Mutating a nanobody against a DUF6916 domain-containing protein

The target, a DUF6916 domain-containing protein from Aliidongia: MDQPPMDQQITADDFSPLVGRAFAPVGREERLTLVSVERGRVPPRATLRQPFVLFFQGSQDRLLPEGIYRFEVDGGRSFEFHVMPILTPPGAPQDYQAVFN

The starting nanobody, numbered sequentially rather than by an antibody scheme: QVQLVESGGGLVQAGGSLRLSCAASGSVIGIYMMGWYRQAPGKQRELVAAITGGGQTFYADSVKGRFTISRDNAKNTVYLQMNSLKPGDTAVYYCNLIQRIRGEFYFYWGQGTQVTVSS

Predicted starting complex, target first:
């Protein structure tokens, strides 16, 4: 199968309108707020989808472990993607990233 | 710009080991993350392991305890030590590098190296 499933054609534009919204992983109580959508650049000859990174913040009281989760957004679409907590200074909200290559 | 060259792939019997290397050359500054993805025929490319510029590591559940990612900063090279290989590890392994320079992200991929694990 040369084409990805429809959900895997997700682009940065699917997330840009959701900055500031809460993402809730199904089956868990943690809530991550989408802080930014950072579009990447590729070499000129690249033929792949433009890559991007999502940054989220959540409570330091409830760390969401690294993994793949189905996220529901209030009143919106659901998404499935890998998320990683990244090192965060004490006293700041917990940072997370999701890399879409 | 940055170019990535993978090496170390090949054919190995189940239970064996391989060490993959990925050397980055060119304007290798601002490394945000380097990692290994793999893609088997008919399957989606999946994250295997990653290491951040600060040294934090991540692993797919399917390889935890068997694979180790490491980085030699002086050589701008990332390694994947693969132990206890299984036929299900058969795939093309791709190196990925993400740069962040003045807030902008740049993504680079290698051409891939084949790993085949025979039963």
């Amino acid at each position: 199968m040369d084409q990805p499933p429809m959900d895997q054609q997700i682009t940065a534009d699917d997330f840009s309108p959701l900055v500031g919204r809460a993402f809730a992983p199904v089956g868990r109580e943690e809530r991550l707020t989408l802080v930014s959508v950072e579009r990447g650049r590729v070499p000129p000859r690249a033929t792949l989808r433009q890559p991007f990174v999502l940054f989220f913040q959540g409570s330091q009281d409830r760390l969401l472990p690294e993994g793949i989760y189905r996220f529901e957004v209030d009143g919106g679409r659901s998404f499935e993607f890998h998320v990683m907590p990244i090192l965060t200074p004490p006293g700041a909200p917990q940072d997370y990233q999701a890399v879409f290559n | 710009q940055v170019q990535l060259v993978e090496s170390g792939g090949g054919l190995v019997q189940a239970g064996g080991s391989l060490r993959l290397s990925c050397a980055a050359s060119g304007s290798v500054i601002g490394i945000y993350m380097m990692g290994w993805y793999r893609q088997a025929p008919g399957k989606q490319r999946e994250l295997v392991a990653a290491i951040t510029g600060g040294g934090q590591t991540f692993y797919a559940d399917s390889v935890k305890g068997r694979f180790t990612i490491s980085r030699d900063n002086a050589k701008n090279t990332v390694y994947l030590q693969m132990n206890s290989l299984k036929p299900g590890d058969t795939a093309v392994y791709y190196c990925n590098l993400i740069q962040r320079i003045r807030g902008e992200f740049y993504f680079y991929w290698g051409q891939g190296t084949q790993v085949t694990v025979s039963s």

Every structure and every effect on binding described here comes from computation, not from experiment.

1. We begin with Y32S and Q56V. The binder's Tyr32, in CDR1, packs against target Phe55 and Gln97 and hydrogen-bonds to the latter, while its Gln56, in CDR2, hydrogen-bonds to the target backbone at Pro85 and Leu87. With both mutations introduced, predicted affinity falls sharply, and no reliable binding pose emerges. Serine lacks the ring and valine cannot hydrogen-bond through its side chain, so either could be responsible. The starting sequence remains the working design.

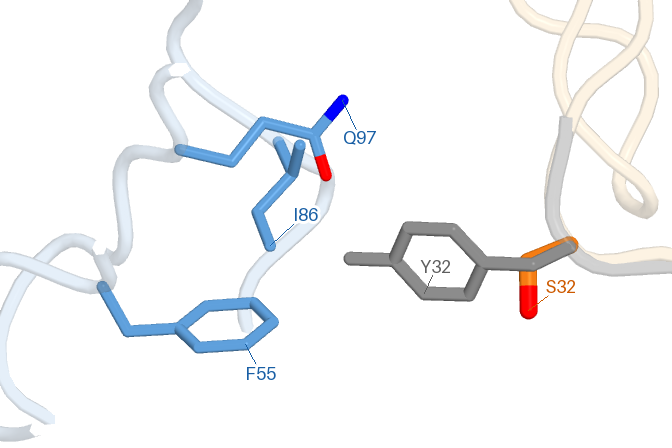
Y32S overlaid on the earlier pose near target Phe55, Ile86 and Gln97, with the old side chain gray, the new one orange and target residues blue. Here and below, any dashes link polar atoms that lie close in one sampled model; a bond that most other predictions lack is treated as absent in the text.

2. F107L changes a CDR3 residue that rests against target Gly40, Pro51 and Asn101 and forms a backbone-to-backbone hydrogen bond with target Arg41. The mutation is predicted to be very harmful to binding, and the model cannot place the binder with confidence. Leucine offers the same backbone groups, so the likely loss is the broad, flat ring. Phe107 stays.

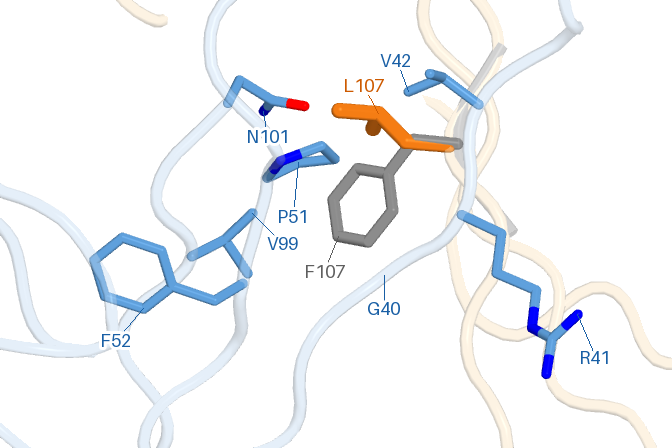
F107L overlaid on the earlier pose, among target residues including Gly40, Arg41, Pro51 and Asn101.

3. This candidate combines M33S and F105Y. The binder's Met33, in CDR1, only grazes target Met84, Gln97 and Val99. Its Phe105, in CDR3, packs against target Glu38, Val53 and Phe55 and pairs its backbone with that of Arg41. Once both mutations are in the sequence, expected affinity is much lower, with no dependable pose. The added hydroxyl may suit this largely nonpolar patch poorly, or serine may leave a gap beside CDR1. Neither is kept.

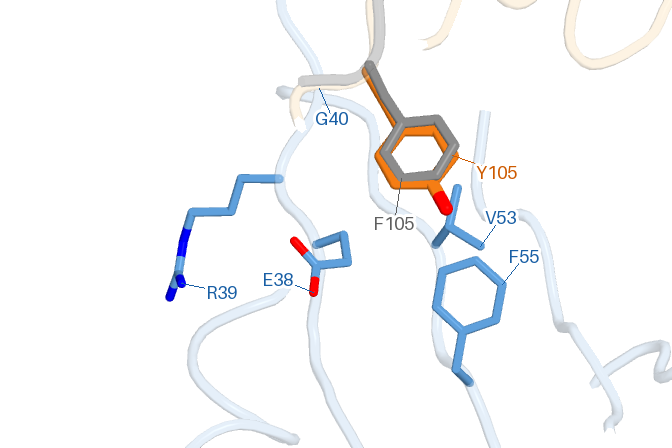
F105Y overlaid on the earlier pose near target Glu38, Val53 and Phe55.

4. Y59F removes the hydroxyl from a CDR2 tyrosine that has only marginal contact with target Glu66. The mutation improves predicted binding. Phe59 now hydrogen-bonds to Glu66 through its backbone, while binder Gln56 gains packing on target Ile86 and binder Phe58 on target Pro85. Since these gains do not involve the new side chain, the likely explanation is that CDR2 settles a little closer to the target. Y59F enters the working design.

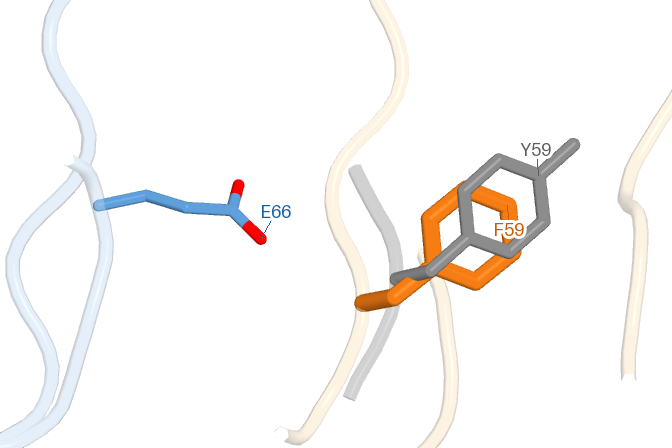
Y59F beside target Glu66.

5. Y108D replaces a CDR3 tyrosine that lies against target Pro43. For the binder carrying it, the modelled association is strongly disfavored relative to the working design, and the pose becomes uncertain. Aromatic rings stack well on proline, whereas a short, charged aspartate probably cannot cover that surface. Tyr108 is retained.

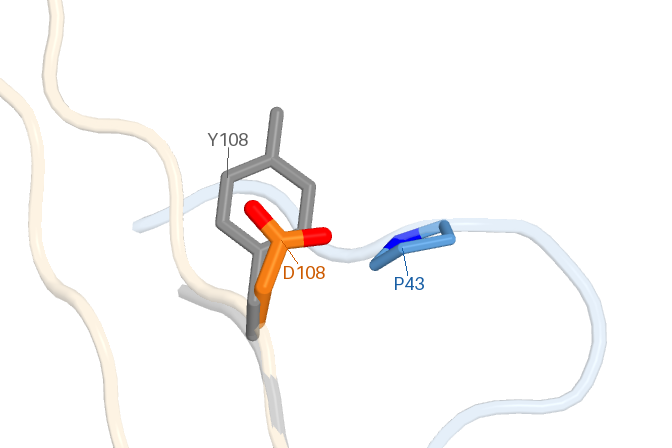
Y108D overlaid on the earlier pose beside target Pro43.

6. Next come Q56I and Y106R. The binder's Gln56 hydrogen-bonds to the target backbone at Pro85 and Leu87 and packs on Ile86 and Leu87, and its Tyr106, in CDR3, packs on target Arg41. With the pair introduced, predicted affinity drops steeply, and no convincing complex forms in the model. Isoleucine cannot make the amide's hydrogen bonds, and arginine would set a positive charge beside Arg41. Either could account for the result, and both are discarded.

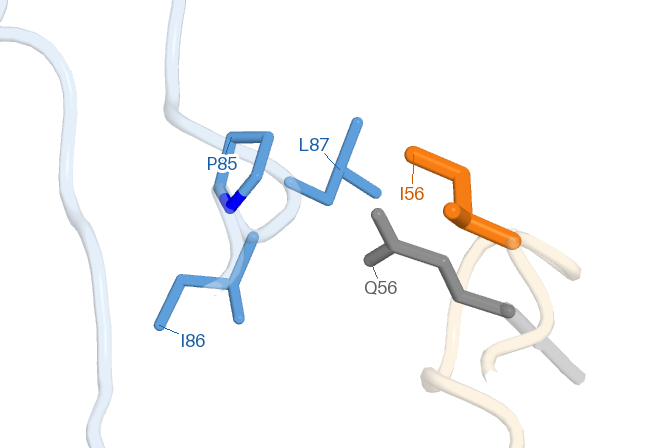
Q56I near target Pro85, Ile86 and Leu87.

7. Y106W puts a larger ring at the CDR3 position that packs on target Arg41. For binding, the mutation is predicted to be beneficial. Trp106 keeps the same partner, so the gain probably lies in the quality of the contact: an indole offers arginine a broader, electron-rich face for cation–π interaction. The working design now carries Y59F and Y106W.

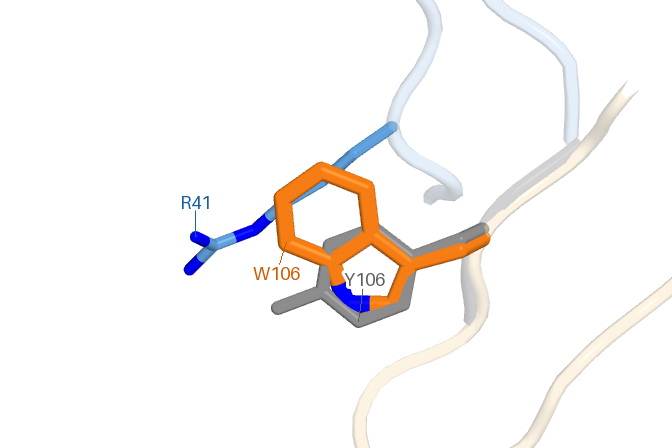
Y106W beside target Arg41.

8. This candidate pairs M33L with E104L. In the working design, Met33 packs on target Val99, and Glu104, in CDR3, forms a salt bridge with target Arg41. Once the two leucines are in the sequence, affinity is expected to be lower. Leu33 only brushes target Gln97 and Val99, and Leu104 hardly reaches Arg41. Losing the charge pair is a plausible cause, though the looser fit at position 33 may contribute. Neither mutation is carried forward.

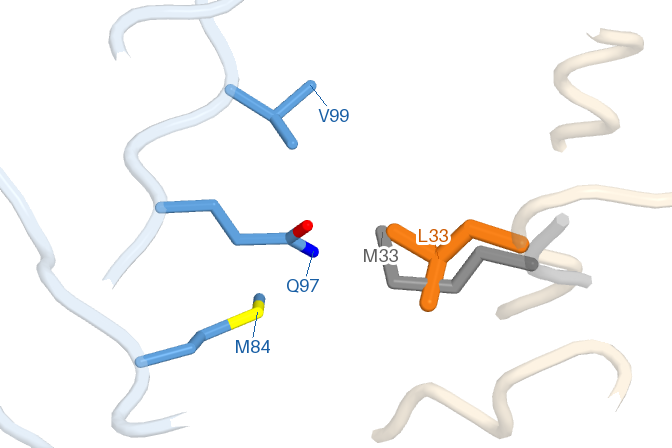
M33L near target Met84, Gln97 and Val99.

9. F59R places a positive charge at the CDR2 position whose backbone hydrogen-bonds to target Glu66. The mutation has essentially no effect on predicted binding. Arg59 keeps the backbone bond but forms no salt bridge with the glutamate. A main-chain contact can evidently survive very different side chains, and an opposite charge nearby does not guarantee an ion pair. Phe59 stays.

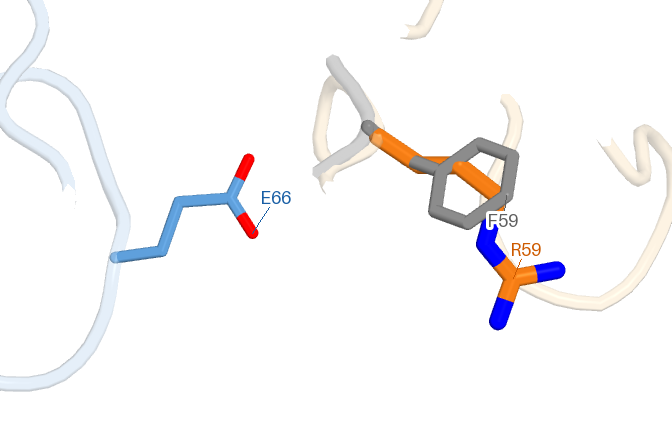
F59R beside target Glu66.

10. N96Q and F105L both fall in CDR3. The binder's Asn96 hydrogen-bonds to Asn101, the target's last residue, and its Phe105 packs on target Glu38, Val53 and Phe55, with a backbone bond to Arg41. For the binder carrying both, the predicted association is favored over that of the working design. Gln96 keeps its hydrogen bond, and Leu105 gives up only Phe55. Elsewhere, binder Arg100 gains a salt bridge with target Glu38, binder Glu104 packs on target Arg41, and binder Phe58 reaches target Ile86. Packing is lost from binder Met33 and Ile98 to target Val99, and from binder Phe107 to target Asn101. CDR3 appears to reseat itself, though we cannot say which mutation drives this. Both join the working design.

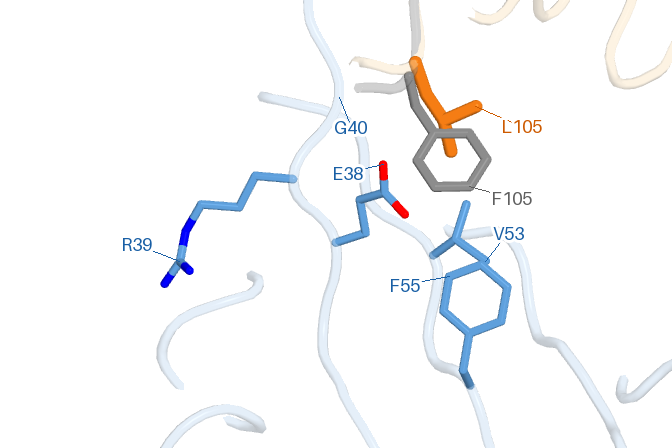
F105L near target Glu38, Val53 and Phe55.

11. F107Y adds a hydroxyl to the binder ring that now packs on target Gly40, Pro51 and Val99, at a position backbone-bonded to Arg41. With it introduced, computed affinity falls sharply, and no pose can be trusted. Taken with the leucine result, this suggests a snug nonpolar site that needs the ring but cannot accommodate a polar tip. Phe107 stays.

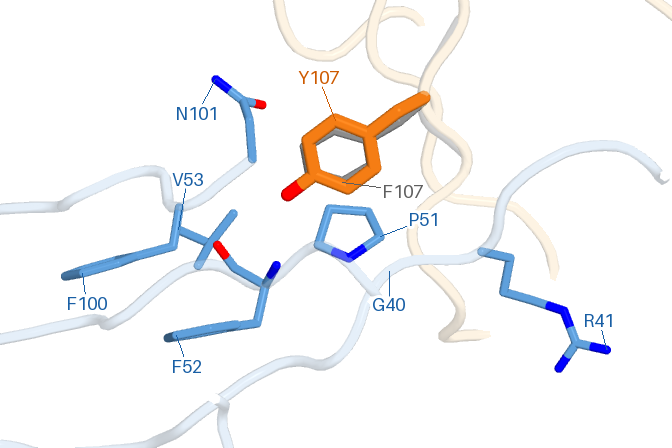
F107Y overlaid on the earlier pose, among target residues including Gly40, Arg41, Pro51 and Phe52.

12. R100G removes the CDR3 side chain that forms a salt bridge with target Glu38. The mutation is predicted to be very harmful to binding. Gly100 makes no lasting contact with the target, and although binder Ile98 regains its packing on target Val99, that does not compensate. The missing charge pair is the obvious suspect, but glycine may also loosen the loop. Arg100 is retained.

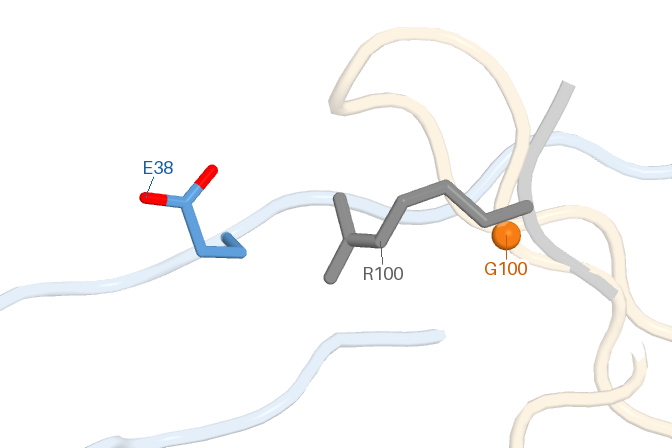
R100G near target Glu38.

13. R100L offers target Glu38 a bulky, uncharged neighbor in place of the same salt-bridging arginine. Once it is in the sequence, expected affinity is much lower. Leu100 likewise finds no steady partner on the target. Because leucine does not bring glycine's flexibility, the two results together point to arginine's charge and reach as what matters. The working design is unchanged.

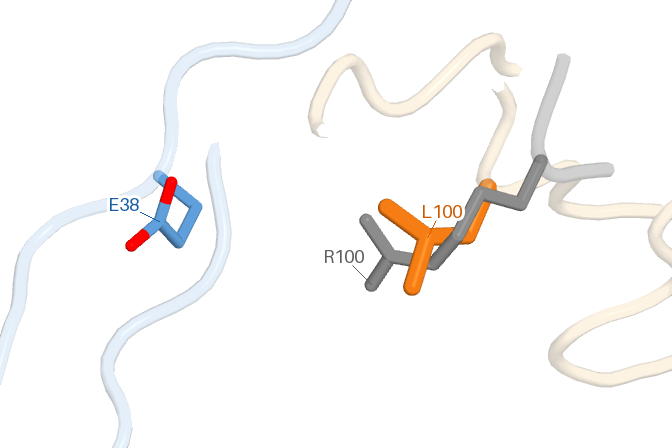
R100L near target Glu38.

14. Now consider F58S with I98P. The binder's Phe58, in CDR2, spreads across target Glu66, Met84, Pro85 and Ile86, while its Ile98, in CDR3, makes only glancing contact with target Val99. The pair greatly weakens predicted binding and leaves the binder without a well-defined position. Serine would uncover a broad, mostly hydrophobic patch, and proline could distort the base of CDR3. We cannot separate these effects, and neither mutation is kept.

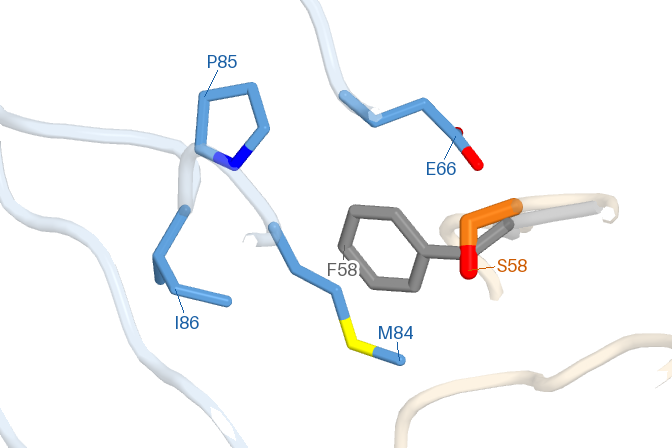
F58S overlaid on the earlier pose near target Glu66, Met84, Pro85 and Ile86.

15. Y108K puts a long, positively charged side chain where the binder's tyrosine rests on target Pro43. For this candidate, the modelled association is strongly disfavored relative to the working design, and no reliable pose is found. Both charges have now fared badly here, which suggests that the cause is the loss of the ring or the presence of any charge, whatever its sign. Tyr108 stays.

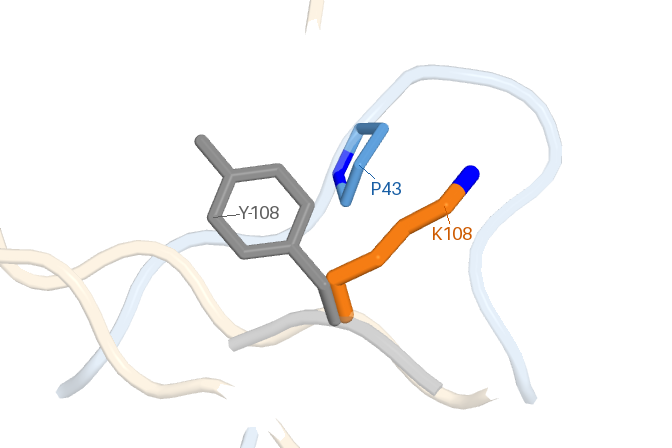
Y108K overlaid on the earlier pose beside target Pro43.

16. This candidate combines M33H and F59R. The binder's Met33 lightly touches target Met84 and Gln97, and the backbone of its Phe59 hydrogen-bonds to target Glu66. With both introduced, predicted affinity falls a long way. His33 gains a hydrogen bond to target Gln97 and binder Ile98 packs on target Val99, but Arg59 loses the backbone bond, and binder Asp61 comes close to the like-charged Glu66. F59R alone was neutral in an earlier working design, so suspicion falls on histidine or on the combination. A new hydrogen bond need not make a better interface, and both mutations are dropped.

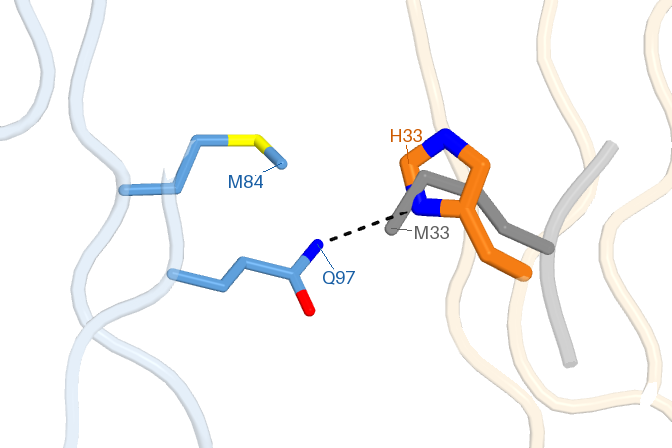
M33H near target Met84 and Gln97.

17. Q96N and W106Y restore two starting residues. The binder's Gln96 hydrogen-bonds to target Asn101, and its Trp106 packs on target Arg41 and Val42. The double reversion is predicted to be very harmful to binding. Asn96 scarcely touches Asn101, and Tyr106 contacts only Arg41. Binder Tyr37 and Glu104 lose their packing on target Asn101 and Arg41, respectively, while binder Ile98 and Phe107 regain theirs on target Val99 and Asn101. The result agrees with the earlier advantage of tryptophan. It also hints that glutamine's extra length matters alongside Leu105, though this is not tested alone. Neither reversion is kept.

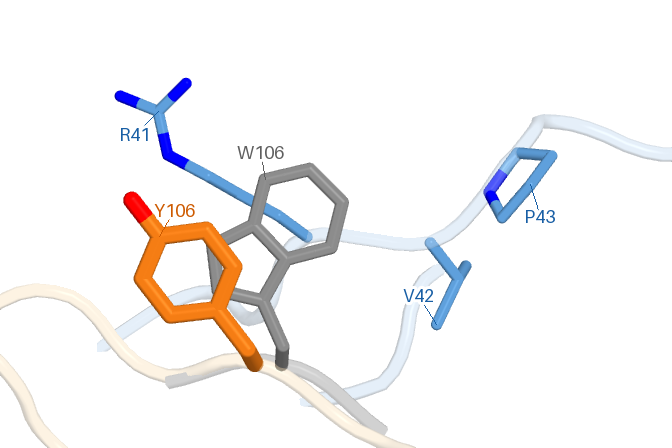
W106Y near target Arg41, Val42 and Pro43.

The best design overall is candidate 10, which carries Y59F, N96Q, F105L and Y106W. It is predicted to bind far better than the starting nanobody, with a confidently modelled interface.

Its sequence: QVQLVESGGGLVQAGGSLRLSCAASGSVIGIYMMGWYRQAPGKQRELVAAITGGGQTFFADSVKGRFTISRDNAKNTVYLQMNSLKPGDTAVYYCQLIQRIRGELWFYWGQGTQVTVSS

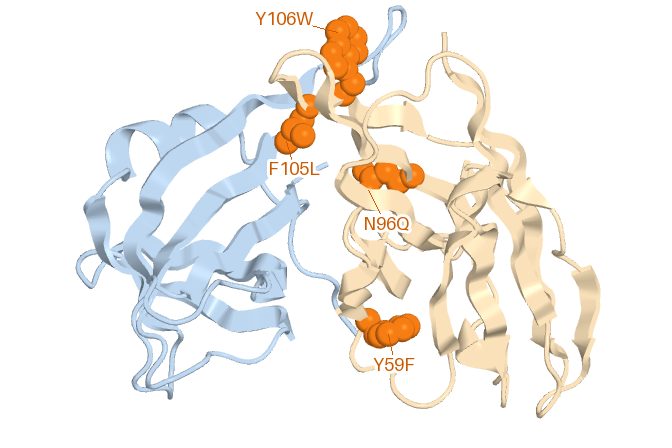
The final complex, with the target pale blue, the binder pale orange and the side chains that differ from the start as orange spheres.

The predictions favor a binder whose CDR3 runs along the target from Glu38 to Pro43, with the backbone of binder positions 105 and 107 bonded to target Arg41. The clearest preferences, each from a single mutation, are for arginine at binder position 100 to pair with target Glu38, tryptophan at 106 against target Arg41, phenylalanine at 107 over target Gly40 and Pro51, and tyrosine at 108 on target Pro43. In CDR2, phenylalanine at 59 is favored over tyrosine, although arginine also serves when introduced alone.

Other preferences rest on paired mutations and are less certain. Binder Gln96 and Leu105 are favored together, and Glu104 supplies a negative charge for target Arg41. Binder Gln56 and Phe58 provide an amide and a ring for the target stretch from Met84 to Leu87, and binder Tyr32 hydrogen-bonds to target Gln97. Framework residues Tyr37 and Trp109, never varied, sit against target Asn101.

The predictions argue against leucine or tyrosine at binder position 107, either charge at 108, and removing the arginine at 100. More tentatively, they discourage replacing Met33, stripping the rings from 32 or 58, putting an aliphatic side chain at 56 or 104, adding a hydroxyl at 105, introducing proline at 98, or facing target Arg41 with another arginine.